# Tuning a minibinder against a sigma factor

The target is a Sigma-70 family RNA polymerase sigma factor from Bacillales, possibly a single domain of it: MLDIYERHYEAIYQYILFLTTNPAIVDDFVQETFIRFYHTKQIQNEKVLLIRIARNLVYDHFRRKRLLKWLPLAKIDYKDEAPLPEELLLRSQEVQELYKALAKIKMNYREVIVLRSIEELSVKEVAHYLELSEVQVKNYTAQGLKVLRNIIGREADV

The starting design is a 66-residue minibinder: MSELRREVLAIILSSDDLTDAIDEFAEKYRGKGQEEELEYYLHILRREEKAKRLLRQIFGLEPPDD

Predicted structure:
């Protein structure tokens, strides 16, 4: 049980951070992701299932937040005093800028690029989890790389 | 700061392609009684390597993934 958590915690944390761009809520999503994973029976690929659970939890959160605009979450006391994960502190400057640029692109591009390049899922695996065709996955990757190049290239000249 | 952490930081700061440095780091500390901390930092280094590879692909220094 702890072995799966230790093997995948950092990857799931980073994935959720990229989707939410809000470190204050990431730990709650990580914990719930692993709780749901441990209640899942017949697991064929643990990393793939963890990513799917995490994505669904984050999307459900954003849908509920939009539906609950009348309830300001700013009044809820978040326990956001926890230390930043070590991997955030150890990142090189260029990788930090990459992650900032990823946060600026369309979510569809961001998800495809992160799953393909950082989590190293196949085109078929990404197409399955995002409910896209393989052609769409390849097209989103190509378009996302173009947008990232423009964002990072502009900021590097300053 | 631990010896492992210092070496990890040095690797991250000194290279655009971490592949060989990660292998050398893993071999240097394998079997030294720090296996949980070693695996933690190897995980960090491997993600950094993947991000740096993505940067090379973005700027045309490496082909995109198929």
């Amino acid at each position: 049980m702890l072995d799966i958590y230790e093997r995948h915690y950092e990857a799931i944390y980073q994935y959720i951070l990229f989707l939410t761009t809000n470190p204050a809520i990431v730990d709650d999503f990580v914990q719930e992701t692993f709780i749901r994973f441990y209640h899942t029976k017949q697991i064929q690929n643990e990393k793939v299932l963890l990513i799917r659970i995490a994505r669904n939890l984050v999307y459900d959160h954003f849908r509920r937040k939009r539906l609950l605009k009348w309830l300001p979450l700013a009044k809820i006391d978040y326990k956001d005093e926890a230390p930043l994960p070590e991997e955030l502190l150890l990142r090189s400057q260029e990788v930090q800028e990459l992650y900032k640029a990823l946060a600026k692109i369309k979510m569809n591009y961001r998800e495809v690029i992160v799953l393909r390049s950082i989590e190293e899922l196949s085109v078929k695996e990404v197409a399955h989890y995002l409910e896209l065709s393989e052609v769409q996955v390849k097209n989103y990757t190509a378009q996302g790389l173009k947008v990232l190049r423009n964002i990072i290239g502009r900021e590097a000249d300053v | 700061m631990s010896e492992l952490r210092r070496e990890v930081l040095a690797i991250i700061l000194s290279s655009d392609d971490l592949t060989d440095a990660i292998d050398e780091f893993a071999e240097k500390y394998r079997g030294k009684g720090q296996e949980e901390e070693l695996e933690y930092y190897l995980h960090i280094l491997r993600r950094e390597e993947k991000a740096k590879r993505l940067l090379r692909q973005i700027f045309g220094l490496e082909p995109p993934d198929d």

The binder's first helix sits against target E86, L90 and S92. Its third helix runs from target E86 past V95, L98 and I118 to R149 and I152, and its tail reaches target R116. Below, target residues are marked as such; all others are the binder's. Nothing was measured in a lab: every structure and outcome is a computed prediction.

## Step 1: I44L/R47N

Does I44L/R47N improve or worsen binding? It is predicted to improve it, and becomes the working design.

In helix 3, R47 rested against target Q14, whereas N47 hydrogen-bonds to target Q14 and E87 and meets target Y13 and L17. L44 keeps target E87 but leaves target L90, and nearby H43 gains target Y9, E10 and Y13. This wider footprint may help, though neither mutation is tested alone here.

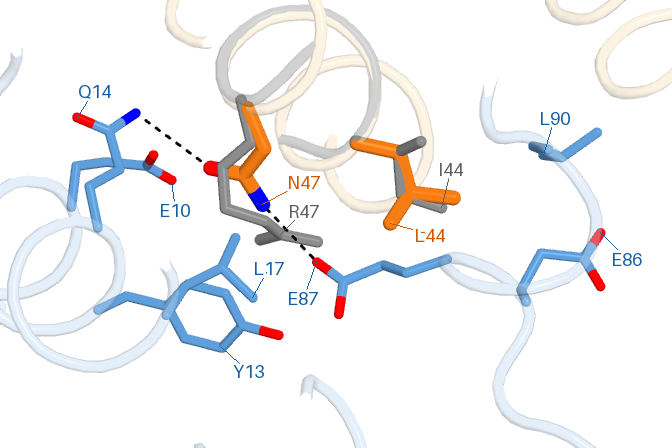
R47N and I44L near target Q14 and E87, with the old binder laid onto the new pose: old side chains gray, new ones orange, target residues blue. The close-ups each come from a single predicted structure, whose polar contacts are dashed; some don't hold up in repeat predictions, and the text doesn't count them.

## Step 2: R5L/Y41H

Would R5L/Y41H make the binder better? Probably not; it looks far worse.

R5 in helix 1 made a salt bridge to target E86, Y41 in helix 3 hydrogen-bonded to it, and both touched target L90. Neither shorter replacement holds a contact, which likely unmoors this end.

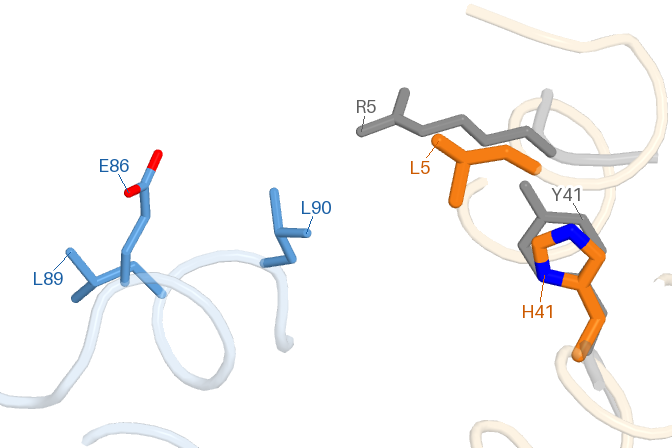
R5L and Y41H beside target E86, L89 and L90.

## Step 3: R5H/L55N

Does R5H/L55N undermine what the working design does well? Yes, severely, by prediction.

H5 also loses target E86 and L90. In helix 3, N55 hydrogen-bonds to target E94 but gives up leucine's hydrophobic contact with target V95 and L98. Either loss could be responsible.

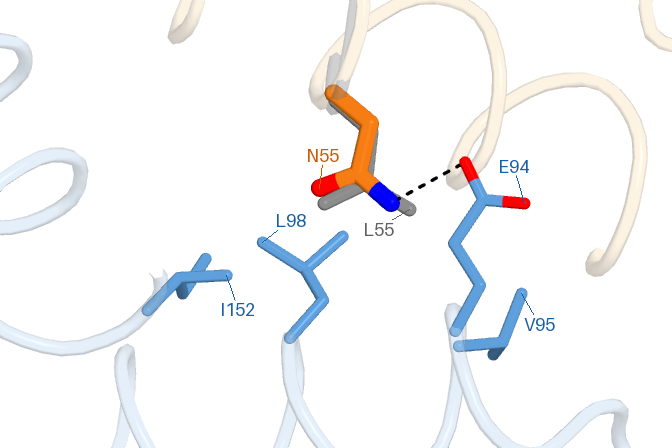
L55N beside target E94, V95 and L98.

## Step 4: H43G/E48T

If we introduce H43G/E48T, should we expect improvement? No, expect a decline.

G43 has no side chain to reach target Y9, E10 and Y13, and may loosen helix 3. T48 loses glutamate's hydrogen bonds to target S92 and only grazes target V95. Both positions may need more reach.

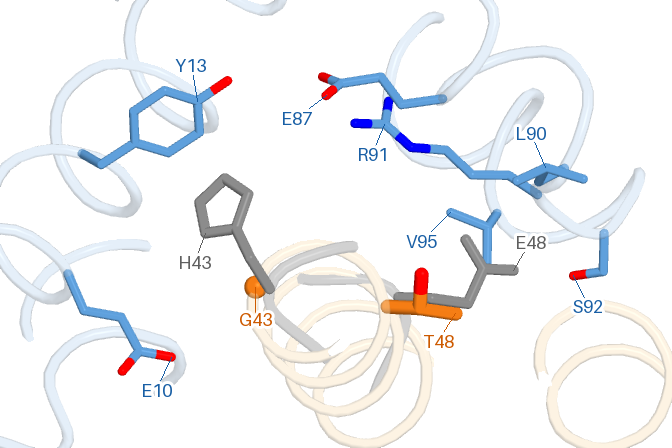
H43G and E48T near target E10, Y13, S92 and V95.

## Step 5: A51Y/D66M

Before A51Y/D66M goes on the order sheet, does it hurt binding? Yes, predicted binding suffers greatly.

A51 sat against target F18 and V95. Tyrosine adds target R91 and I118, but H43 loses target Y9 and E10, suggesting that the bulky ring displaces helix 3. Meanwhile, tail residue 66 trades a faint touch around target R116 for target K138.

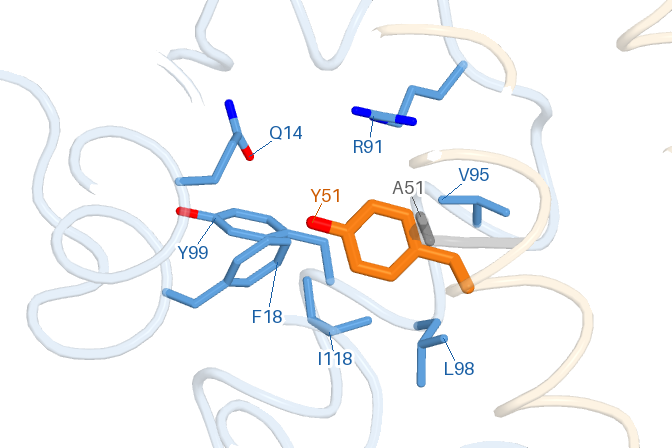
A51Y among target F18, R91, V95 and I118.

## Step 6: L54I/D66E

True or false: the L54I/D66E variant and the working design bind about equally? False; the variant is predicted to bind worse.

I54 keeps hydrophobic target L98, I113 and I118 and adds target F18, while residue 66 still skims target R116. These local contacts do not explain the decline, though distant packing on target E86 and L90 shifts.

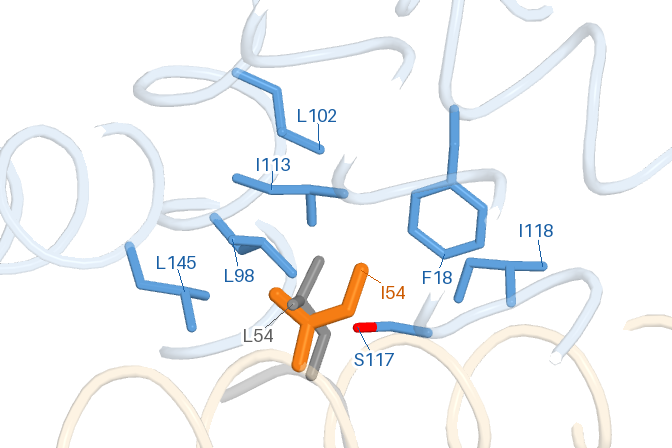
L54I among target F18, L98, I113 and I118.

## Step 7: E48L/L54A

Can you tell whether E48L/L54A improves or worsens binding? It sharply worsens predicted binding.

The variant cannot be placed reliably, so its contacts are unknown. Presumably L48 forfeits the hydrogen bonds to target S92, while A54 underfills the hollow between target L98, I113 and I118.

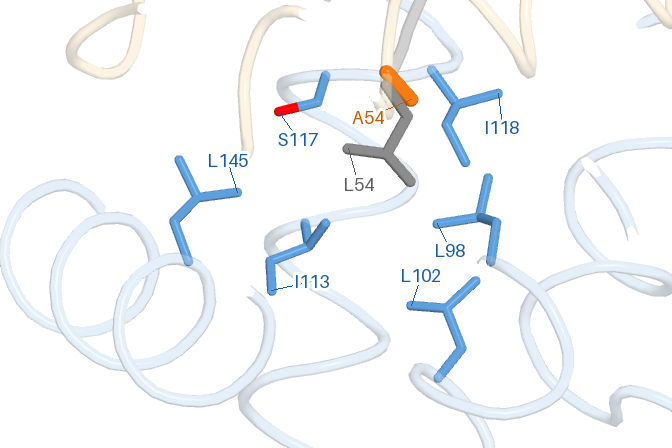
L54A with target L98, I113 and I118.

## Step 8: N47D/I58G

Would N47D/I58G make a better binder? Probably not; it looks much worse.

Again no trustworthy pose emerges. D47 would put negative charge beside target E87, formerly a hydrogen-bond partner. Late in helix 3, G58 removes the side chain that lay against target L148 and R149. Both are plausible causes.

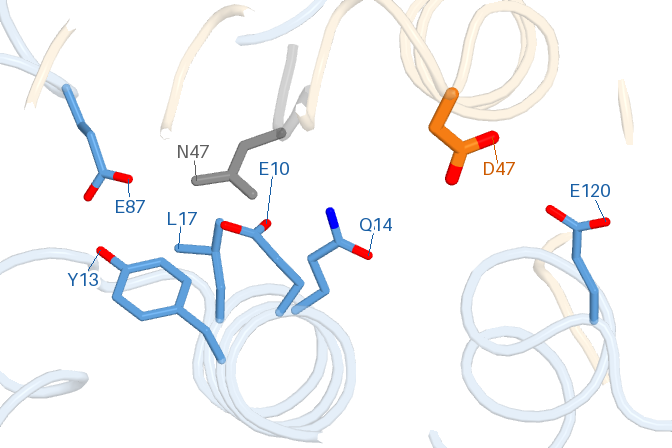
N47D near target Q14 and E87, with the variant laid onto the earlier design's pose.

## Step 9: L55Y/F59S

Does L55Y/F59S undermine the working design? No, it is predicted to keep pace, but is not retained.

Y55 leaves target V95, keeps target E94 and L98, reaches target I152 and hydrogen-bonds to target E97. S59 only brushes target R149 and I152, which phenylalanine covered. Gains and losses may cancel.

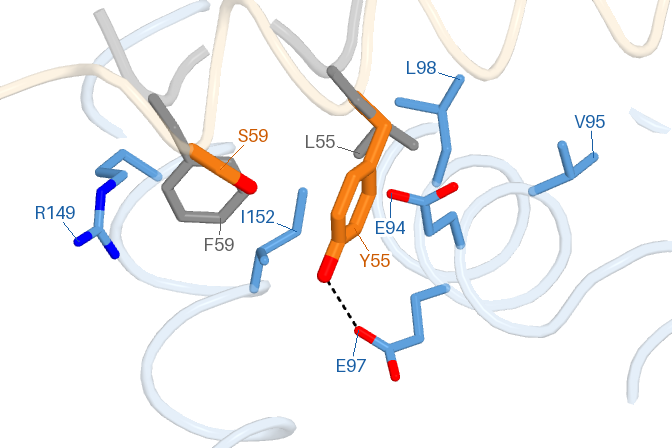
L55Y and F59S near target E97, L98, R149 and I152.

## Step 10: H43F/D65P

If we introduce H43F/D65P, should the binder improve? Yes, improvement is expected, and both mutations join the working design.

F43 lies against target Y9, E10 and Y13, giving up histidine's hydrogen bond. In the tail, P65 replaces a backbone hydrogen bond to target R116 with packing against target R116 and S117, and removes a negative charge near target E120. Better aromatic packing, less repulsion or R46's new salt bridge to target E10 could contribute.

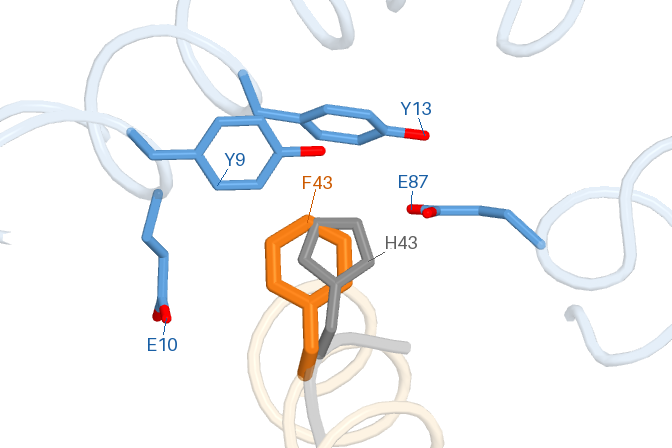
H43F beside target Y9, E10 and Y13.

## Step 11: L44I/N47R

Before we order L44I/N47R, does it hurt binding? No, it is predicted to be essentially neutral, and the working design stays.

I44 adds target L90, and R47 exchanges hydrogen bonds to target Q14 and E87 for a salt bridge to the latter. This reverses step 1 at no apparent cost, so that earlier benefit seems to depend on the surrounding sequence.

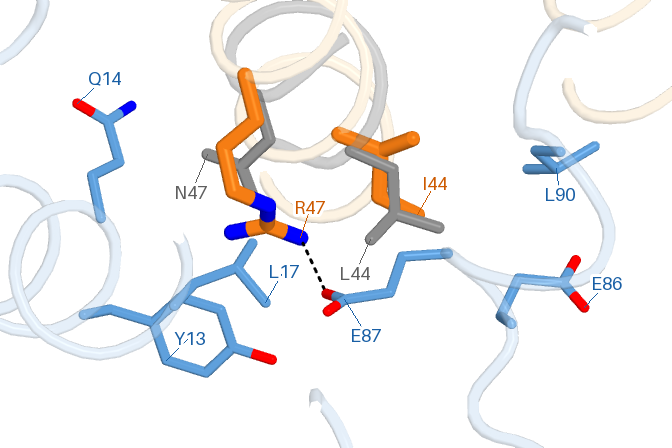
L44I and N47R near target Q14, E87 and L90.

## Step 12: N47R/D66N

True or false: the N47R/D66N variant and the working design bind about equally? True, as modelled; neither mutation is kept.

R47 again pairs with target E87, while N66 swaps a salt bridge to target R116 for a backbone hydrogen bond. Each keeps a polar partner, which may explain the tolerance.

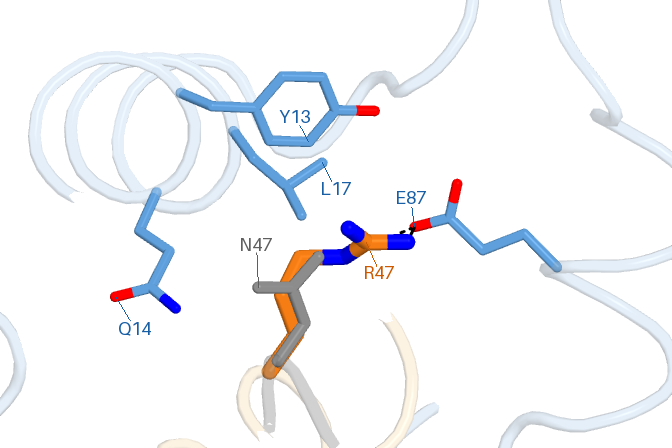
N47R beside target Y13, Q14 and E87.

## Step 13: R5L/F43K

Does R5L/F43K improve or worsen binding? It is predicted to worsen it.

L5 touches target L90 but cannot form arginine's salt bridge to target E86. K43 stays on target Y9 and Y13 but leaves target E10. Every variant lacking R5 declines, which implicates that bridge, although a second mutation is always present.

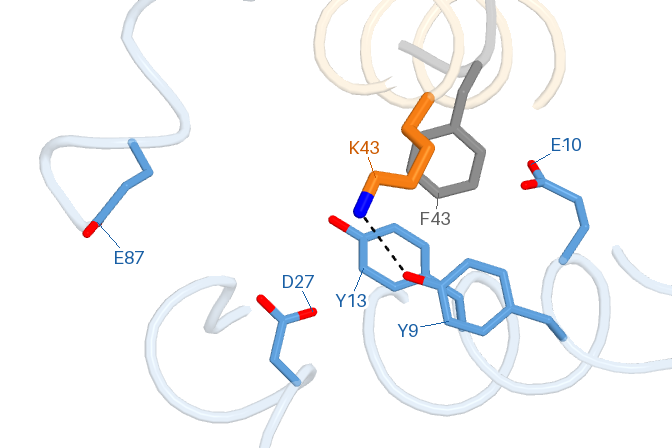
F43K beside target Y9, E10 and Y13.

## Step 14: L44F/K50E

Would L44F/K50E make the binder better? Probably not; it looks far worse.

Midway along helix 3, K50 formed a salt bridge with target E120 and hydrogen-bonded to the backbone of target I118. E50 loses both and probably repels that glutamate. F44 also shifts from target E86 and E87 to target L90 and R91.

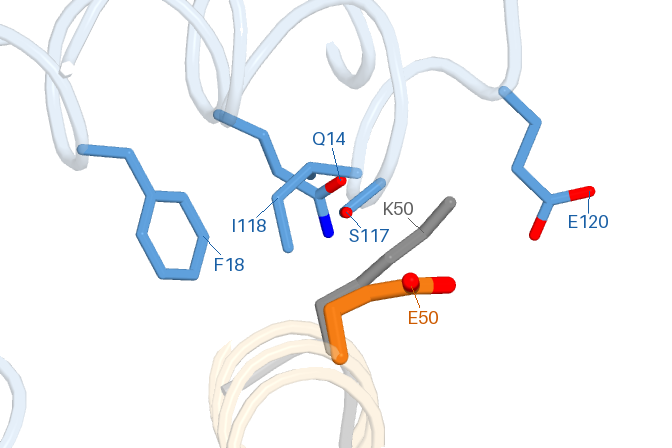
K50E near target F18, I118 and E120.

## Step 15: R46E/N47H

Does R46E/N47H undermine the working design's strengths? Yes, the predicted drop is large.

E46 turns a salt bridge with target E10 into likely repulsion. H47 abandons the hydrogen bonds to target Q14 and E87, turning toward target F18 and Y99. Either change could disrupt this polar patch.

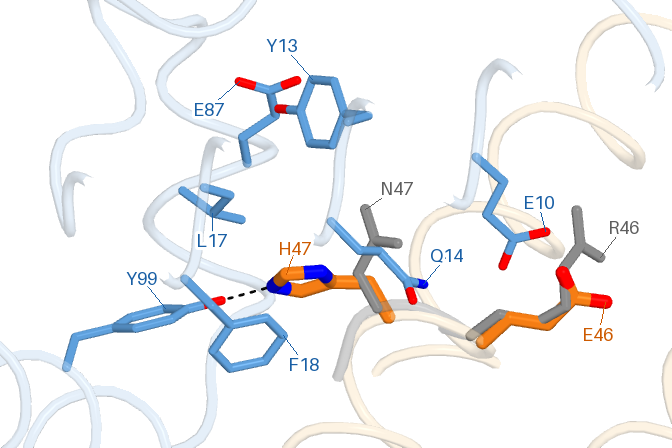
R46E and N47H near target E10, Q14, E87 and Y99.

## Step 16: Y41V/P65Y

Should we expect Y41V/P65Y to improve the binder? No, expect a steep decline.

V41 loses tyrosine's hydrogen bond to target E86 and its contact with target L90, echoing step 2. Y65 merely grazes target R116 and L145, whereas proline nestled against target R116 and S117. Both losses may matter.

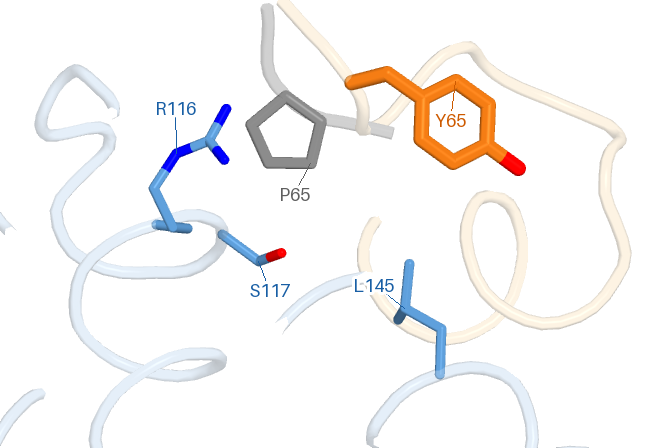
P65Y near target R116, S117 and L145.

## What this target wants

The best design comes from step 10, carries H43F/I44L/R47N/D65P and is predicted to be far better than the start: MSELRREVLAIILSSDDLTDAIDEFAEKYRGKGQEEELEYYLFLLRNEEKAKRLLRQIFGLEPPPD

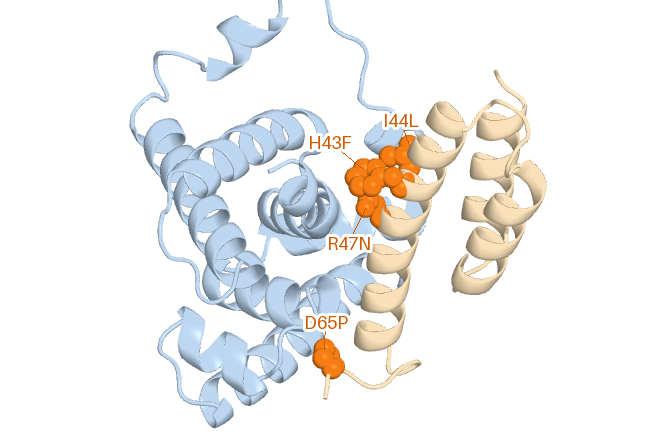
The final complex, with the target pale blue, the binder pale orange and side chains that differ from the start as orange spheres.

Because mutations come in pairs, preferences at single positions are inferences. The predictions favor a hydrophobic face on helix 3: small A51 against target F18 and V95, L54 among target L98, I113 and I118, a large residue at 55, and I58 against target L148 and R149.

Around that face they favor polar partners for the target's glutamates: R5 and Y41 for target E86, R46 for target E10, asparagine or arginine at 47 for target E87, and K50 for target E120. They also favor E48 hydrogen-bonding to target S92, aromatic F43 on target Y9 and Y13, and P65 beside target R116.

The predictions disfavor acidic residues at 46, 47 or 50, shorter side chains at 5 or 41, bulk at 51, and cutting 43, 54 or 58 down to a very small residue.